User: The target is a cystatin domain-containing protein from asterids.

Target sequence: MSLPIKNVSAPEVIETAQFAVAEHNKKADSTLKFRSVVRGEYQVVAGMNYRLIIAAKDGGIAGKFEAVVYARPWAHYKRLTSFTKV

Starting nanobody: QVKLEESGGGLVQAGGSLRLSCAASGRTSSIVQMGWFRQTPGKERELVAAIMWENGKTHYADSVKGRFTISRDNAKSTVYLQMNSLKPEDTAVYYCAALDSVTVRWYWGPGTQVTVSS

Folding the sequences together gives this model.
Amino acid sequence: MSLPIKNVSAPEVIETAQFAVAEHNKKADSTLKFRSVVRGEYQVVAGMNYRLIIAAKDGGIAGKFEAVVYARPWAHYKRLTSFTKV
Amino acid sequence: QVKLEESGGGLVQAGGSLRLSCAASGRTSSIVQMGWFRQTPGKERELVAAIMWENGKTHYADSVKGRFTISRDNAKSTVYLQMNSLKPEDTAVYYCAALDSVTVRWYWGPGTQVTVSS
Repeated sequence: MSLPIKNVSAPEVIETAQFAVAEHNKKADSTLKFRSVVRGEYQVVAGMNYRLIIAAKDGGIAGKFEAVVYARPWAHYKRLTSFTKV
Repeated sequence: QVKLEESGGGLVQAGGSLRLSCAASGRTSSIVQMGWFRQTPGKERELVAAIMWENGKTHYADSVKGRFTISRDNAKSTVYLQMNSLKPEDTAVYYCAALDSVTVRWYWGPGTQVTVSS
């Protein structure tokens, strides 16, 4: 069961979104510039699953992207599961 | 800030049982989930069991399903972990944790040692 993120500007949320954009850039040889988190949700499993809608710029052009990130914050571990333009 | 205190750890023989307790105090109004984690030296901390604060829905690690039960006290900010059929592999420091919806961070107790002898 997913819970909505009440404060998308919370440091933990921003850090997770920045990781998602950076990891996507590395894997896709892309240069997106992170701007903000538009909205999101999380689910507790054997870690935390985040589903975030991220505002970012691609060559100066604004876009929105859906990122799914698996995290175990207590272990300083994150993995980008998917990243798609929406 | 929330404060968490564990109790109930100790030494027990394999096949035995223990019940851990965790009392939450301080800023508890934004807690959405509480749970138990465990850690052995040289390994990362892992989630054992969690309970949703509002509806009581539970989640368990596969390694403890059917043996451990998380519950909460309706009248208090307290959660319990009933640990049955304990194995030497369950030996660890057990930490109570609470997820705060405002910060989206887990907050931790100091931990309690559980030792299961073969």

Expert: All structures and binding effects here are model predictions, so experiments might show something different.

User: What happens with H59W and S101E in the binder?

Expert: H59 in CDR2 rests against target V45, while S101 in CDR3 grazes target K6 and Y42. Predicted affinity is about unchanged, so the starting design remains the reference. W59 covers target V45 and A46, E101 forms a salt bridge with K6, and binder V104 reaches target Y50, but these contacts bring no clear benefit.

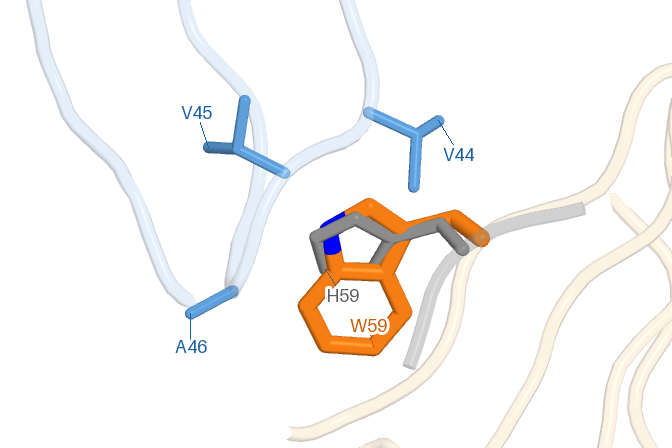
H59W is shown near target V44, V45 and A46, with the old side chain gray, the new one orange and target residues blue. Throughout, dashed lines are the polar contacts of just the one model drawn; the discussion ignores those that don't recur across predictions.

User: What about S101D alone?

Expert: Replacing that same serine beside target K6 and Y42 leaves predicted binding much as it was. D101 pairs with K6, and binder V104 again meets target Y50. The salt bridge may only repay the cost of stripping water from the charges.

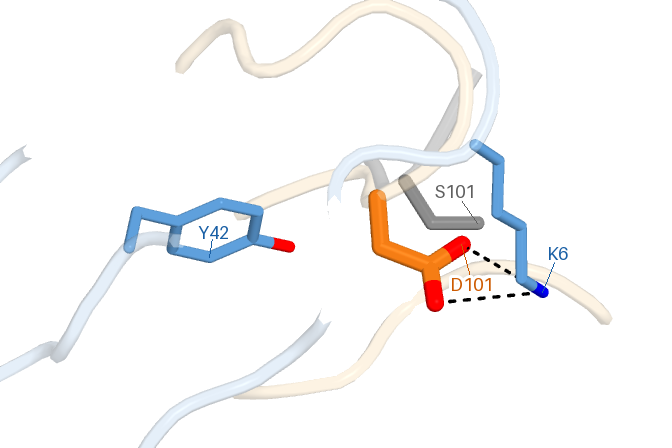
S101D is shown with target K6 and Y42.

User: And S101I, putting a hydrophobic residue beside target K6 and Y42?

Expert: Predicted affinity decreases. No reliable binding pose emerges, so I can only suggest that a branched, nonpolar side chain fits poorly beside the lysine.

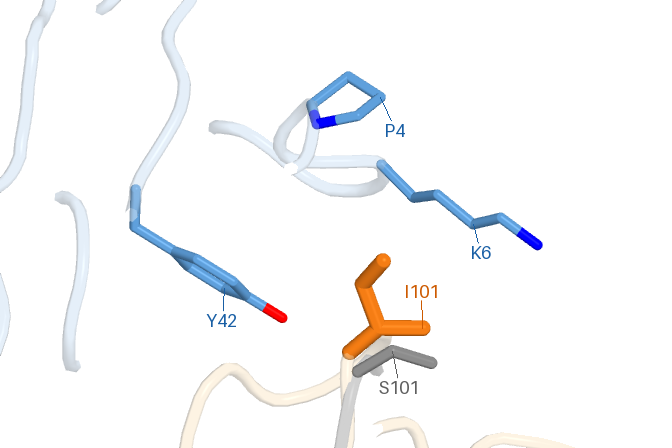
S101I is shown with target P4, K6 and Y42.

User: How do T103K and R105S fare together in CDR3?

Expert: T103 brushes target A10 and E12, while R105 lies against E12 and forms salt bridges with E12 and E15 on the target's helix. The pair is predicted to impair binding. K103 stays peripheral and S105 makes no lasting contact, though binder V104 gains target Y50. Losing the arginine's contacts is a plausible cause, but neither edit is isolated.

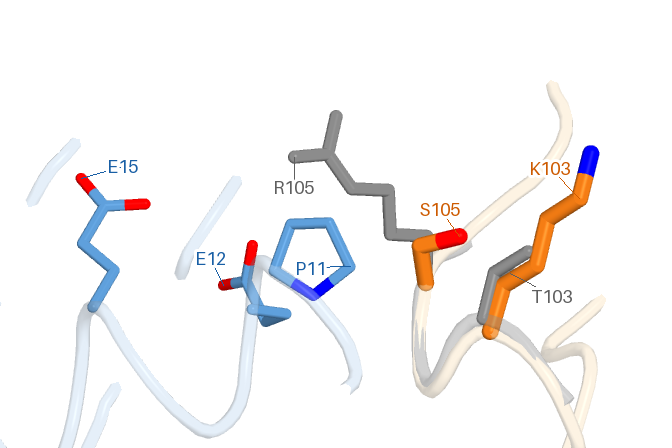
T103K and R105S are shown with target P11, E12 and E15.

User: What about R105W with W106I?

Expert: R105 pairs with the target's glutamates, and W106 sits against target V44, M48 and W74. Predicted affinity decreases sharply, and the binder cannot be placed with confidence. Removing a positive charge and a neighboring aromatic contact may unsettle CDR3.

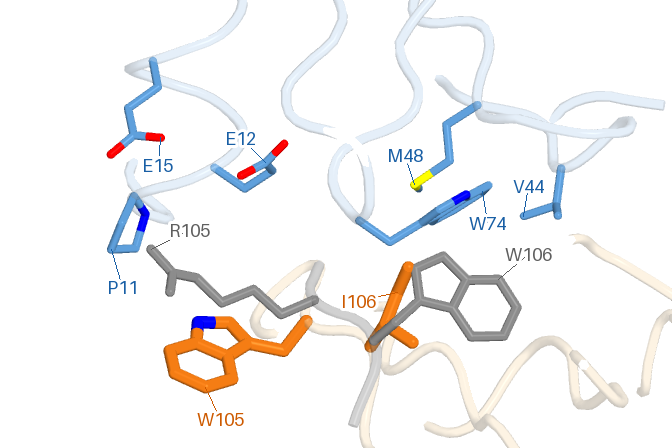
R105W and W106I are shown with target P11, E12, E15, V44, M48 and W74.

User: And R105K, keeping the charge that faces target E12 and E15?

Expert: The calculation shows no clear preference. K105 still leans on E12 but lacks the salt bridges, suggesting that they are dispensable when a long, positive side chain remains.

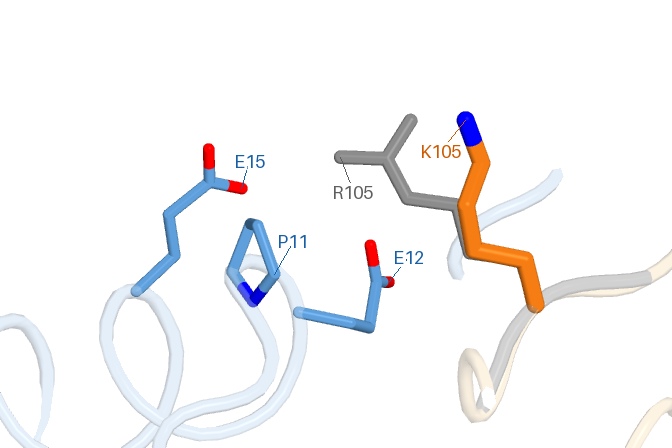
R105K is shown with target P11, E12 and E15.

User: What do S101Y and T103R do?

Expert: S101 lightly touches target K6 and Y42, as T103 does target A10 and E12. This mutant is disfavored by the calculation. Its pose is uncertain, so contacts offer no explanation, though the added bulk might crowd the loop.

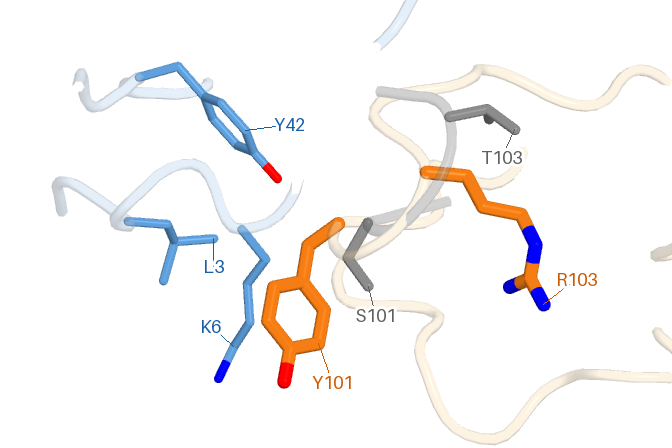
S101Y and T103R are shown with target L3, K6 and Y42.

User: How about W106Y?

Expert: W106 occupies the hydrophobic patch of target V44, M48 and W74. Predicted affinity increases, and this mutant becomes the reference. Y106 keeps M48 and W74 but releases V44, while binder V104 gains target Y50. That gain also appears in mutants that do not improve, so a more comfortable fit of the smaller aromatic ring seems the likelier reason.

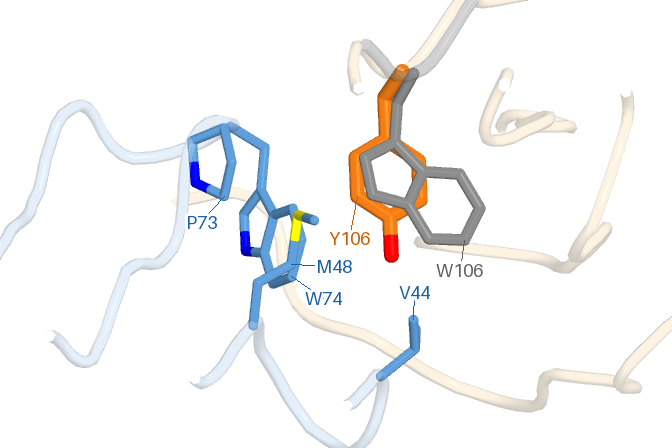
W106Y is shown with target V44, M48, P73 and W74.

User: What does Q33R do in CDR1?

Expert: Q33 lies against target V44. Predicted affinity holds roughly level, so the edit is not kept. R33 preserves that contact and adds a hydrogen bond to the backbone of target V45, perhaps offset by the cost of ordering a flexible side chain.

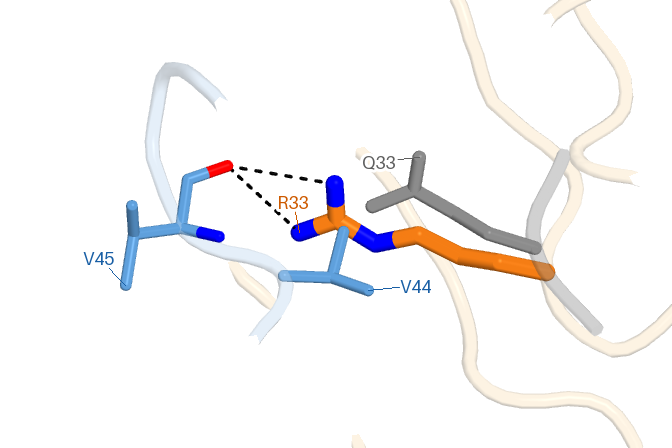
Q33R is shown with target V44 and V45.

User: And S101L with Y106V?

Expert: In the reference, S101 contacts target K6, and Y106 contacts target M48 and W74. The calculation strongly disfavors this mutant and finds no dependable pose. Valine may be too short to replace the ring, and leucine may suit the lysine poorly, but their effects cannot be separated.

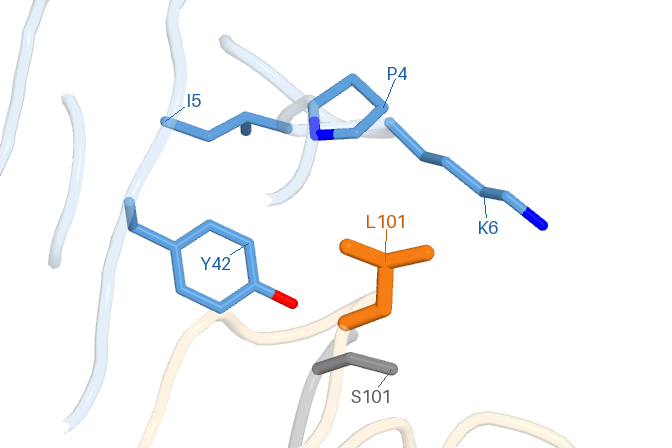
S101L is shown with target P4, I5, K6 and Y42.

User: What if S101D comes with V104L?

Expert: S101 rests on target K6, and V104 on target V13, Y42 and Y50. Together the edits are predicted to improve binding, and both enter the reference. D101 forms a salt bridge with K6, while L104 settles against target I5, E12 and Y42. Binder Y106 gains target P73, and binder V32 leaves target L3. Since S101D alone was neutral earlier, the benefit could come from leucine's longer reach or from the combination.

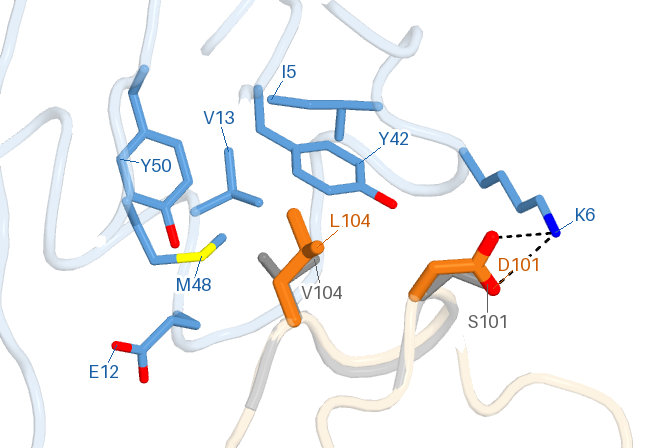
S101D and V104L are shown with target I5, K6, E12, V13, Y42, M48 and Y50.

User: How do Q33H and E54R fare?

Expert: Q33 now only skims target V44, and E54 in CDR2 has no stable target contact. There is a large decrease in predicted affinity. H33 presses against V44, but binder M52, L104 and Y106 lose target V44, E12 and P73, respectively. Such scattered losses suggest that the binder shifts, and either edit could be responsible.

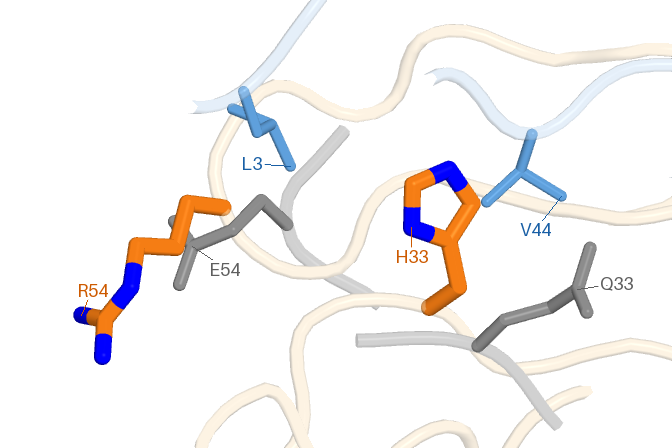
Q33H and E54R are shown with target L3 and V44.

User: What about D101Y?

Expert: D101 lies against target K6 and pairs with its charge. The edit is predicted to impair binding. Y101 still touches K6 but cannot form the salt bridge, which suggests that this site prefers a compact acid to a bulky ring.

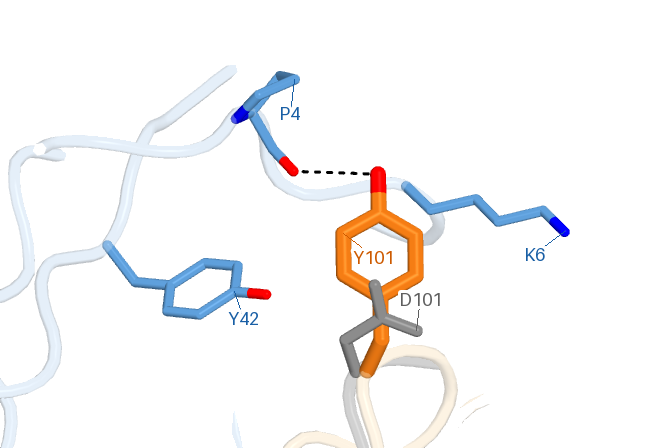
D101Y is shown with target P4, K6 and Y42.

User: And Q33R together with W53V?

Expert: Q33 grazes target V44, while W53 in CDR2 makes no persistent target contact. The calculation favors the pair, making this the new reference. R33 rests on V44 and hydrogen-bonds to the backbone of target V45, while V53 stays off the interface. Q33R made that bond earlier without a gain, so an indirect effect of V53 or the altered CDR3 may matter.

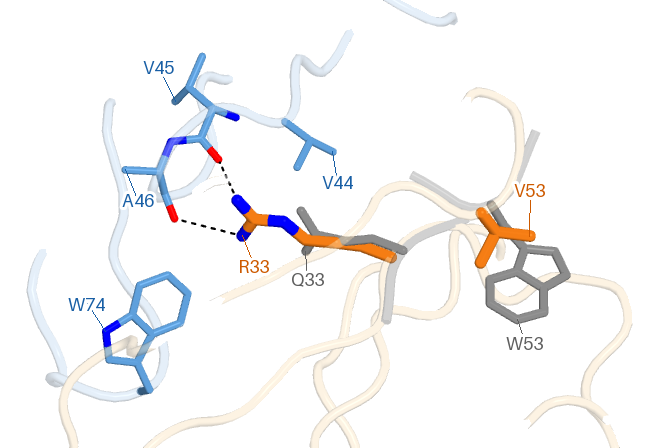
Q33R and W53V are shown with target V44, V45, A46 and W74.

User: What does V102L do in CDR3?

Expert: V102 makes glancing contact with target K6, N7 and A10. Predicted binding hardly changes, and the reference stands. L102 sits more firmly against K6, but probably buries too little extra surface to matter.

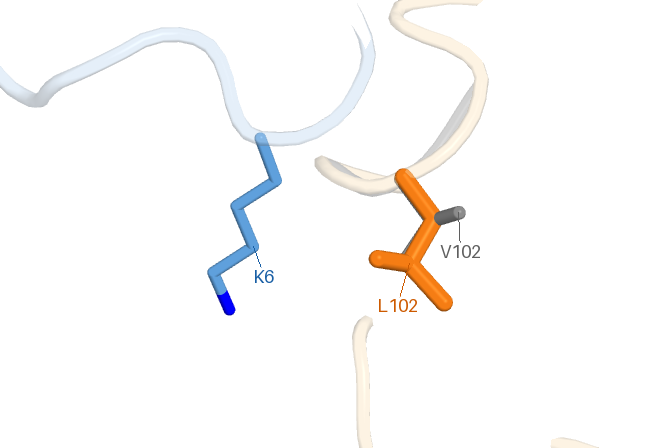
V102L is shown with target K6.

User: How about R33Y with D101S?

Expert: R33 engages target V44 and the V45 backbone, and D101 pairs with target K6. Predicted affinity decreases. Y33 keeps V44 without the backbone bond, S101 holds K6 through a hydrogen bond instead of a salt bridge, and binder M52 loses target V44. Weaker polar interactions at either site could account for the decline.

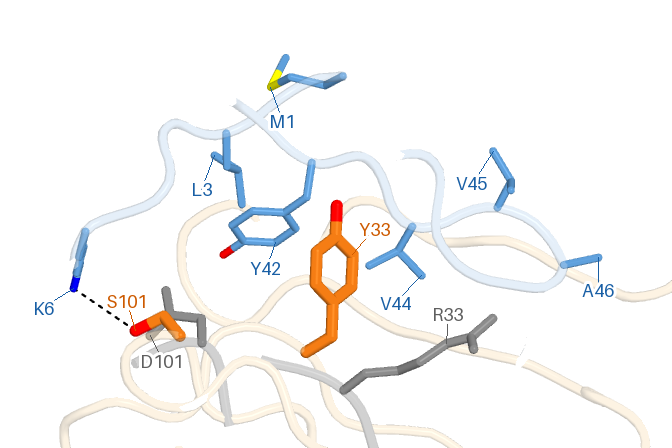
R33Y and D101S are shown with target M1, L3, K6, Y42, V44, V45 and A46.

User: What happens with M34I?

Expert: M34 in CDR1 has no sustained contact with the target. The edit is predicted to improve binding and joins the reference. I34 has none either, so contacts do not explain the gain. This position usually points into a nanobody's core, where isoleucine might steady the loop carrying R33.

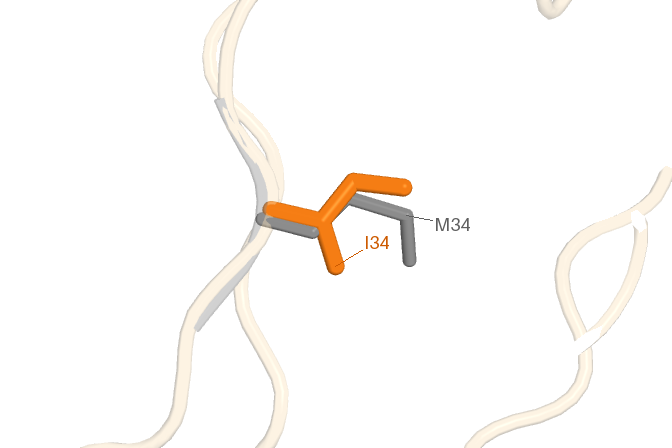
M34I is shown with no target residue close enough to draw.

User: And Y106L?

Expert: Y106 nestles against target M48, P73 and W74. Predicted affinity decreases steeply, so tyrosine stays. L106 retains only W74, and binder R33 loses a hydrogen bond to the backbone of target A46. Leucine apparently cannot span this patch as a flat ring does.

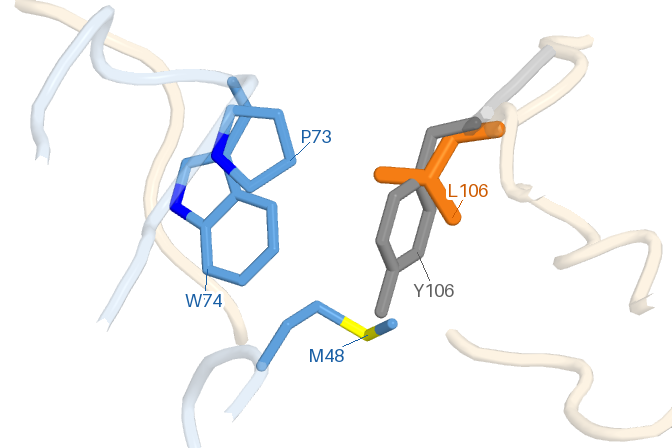
Y106L is shown with target M48, P73 and W74.

User: Which design is best overall?

Expert: It carries Q33R, M34I, W53V, S101D, V104L and W106Y. Its predicted affinity is far higher than the starting design's, and its interface is modelled with confidence.

Final sequence: QVKLEESGGGLVQAGGSLRLSCAASGRTSSIVRIGWFRQTPGKERELVAAIMVENGKTHYADSVKGRFTISRDNAKSTVYLQMNSLKPEDTAVYYCAALDDVTLRYYWGPGTQVTVSS

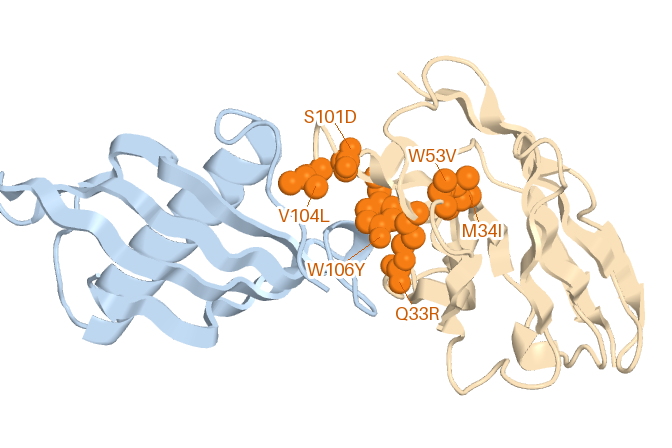
The final complex is shown with the target pale blue, the binder pale orange and the side chains that differ from the start as orange spheres.

User: What does this target want from a binder?

Expert: The predictions favor an aromatic residue at binder position 106, preferably tyrosine, against target M48, P73 and W74. Binder L99 also covers M48, and framework residues F37, R45 and W108 surround target W74.

Elsewhere in CDR3, they favor aspartate at 101 facing target K6 and Y42, combined with leucine at 104 against target I5, E12 and Y42. Either arginine or lysine suits position 105 beside target E12. In CDR1, arginine at 33 reaches the backbone of target V45 and A46 and is favored alongside valine at 53, while isoleucine at 34 seems to help indirectly.

The predictions argue against aliphatic residues at 106 and bulky hydrophobic ones at 101. Removing the charge at 105, or placing histidine or tyrosine at 33, also looks risky, although that evidence comes only from paired edits.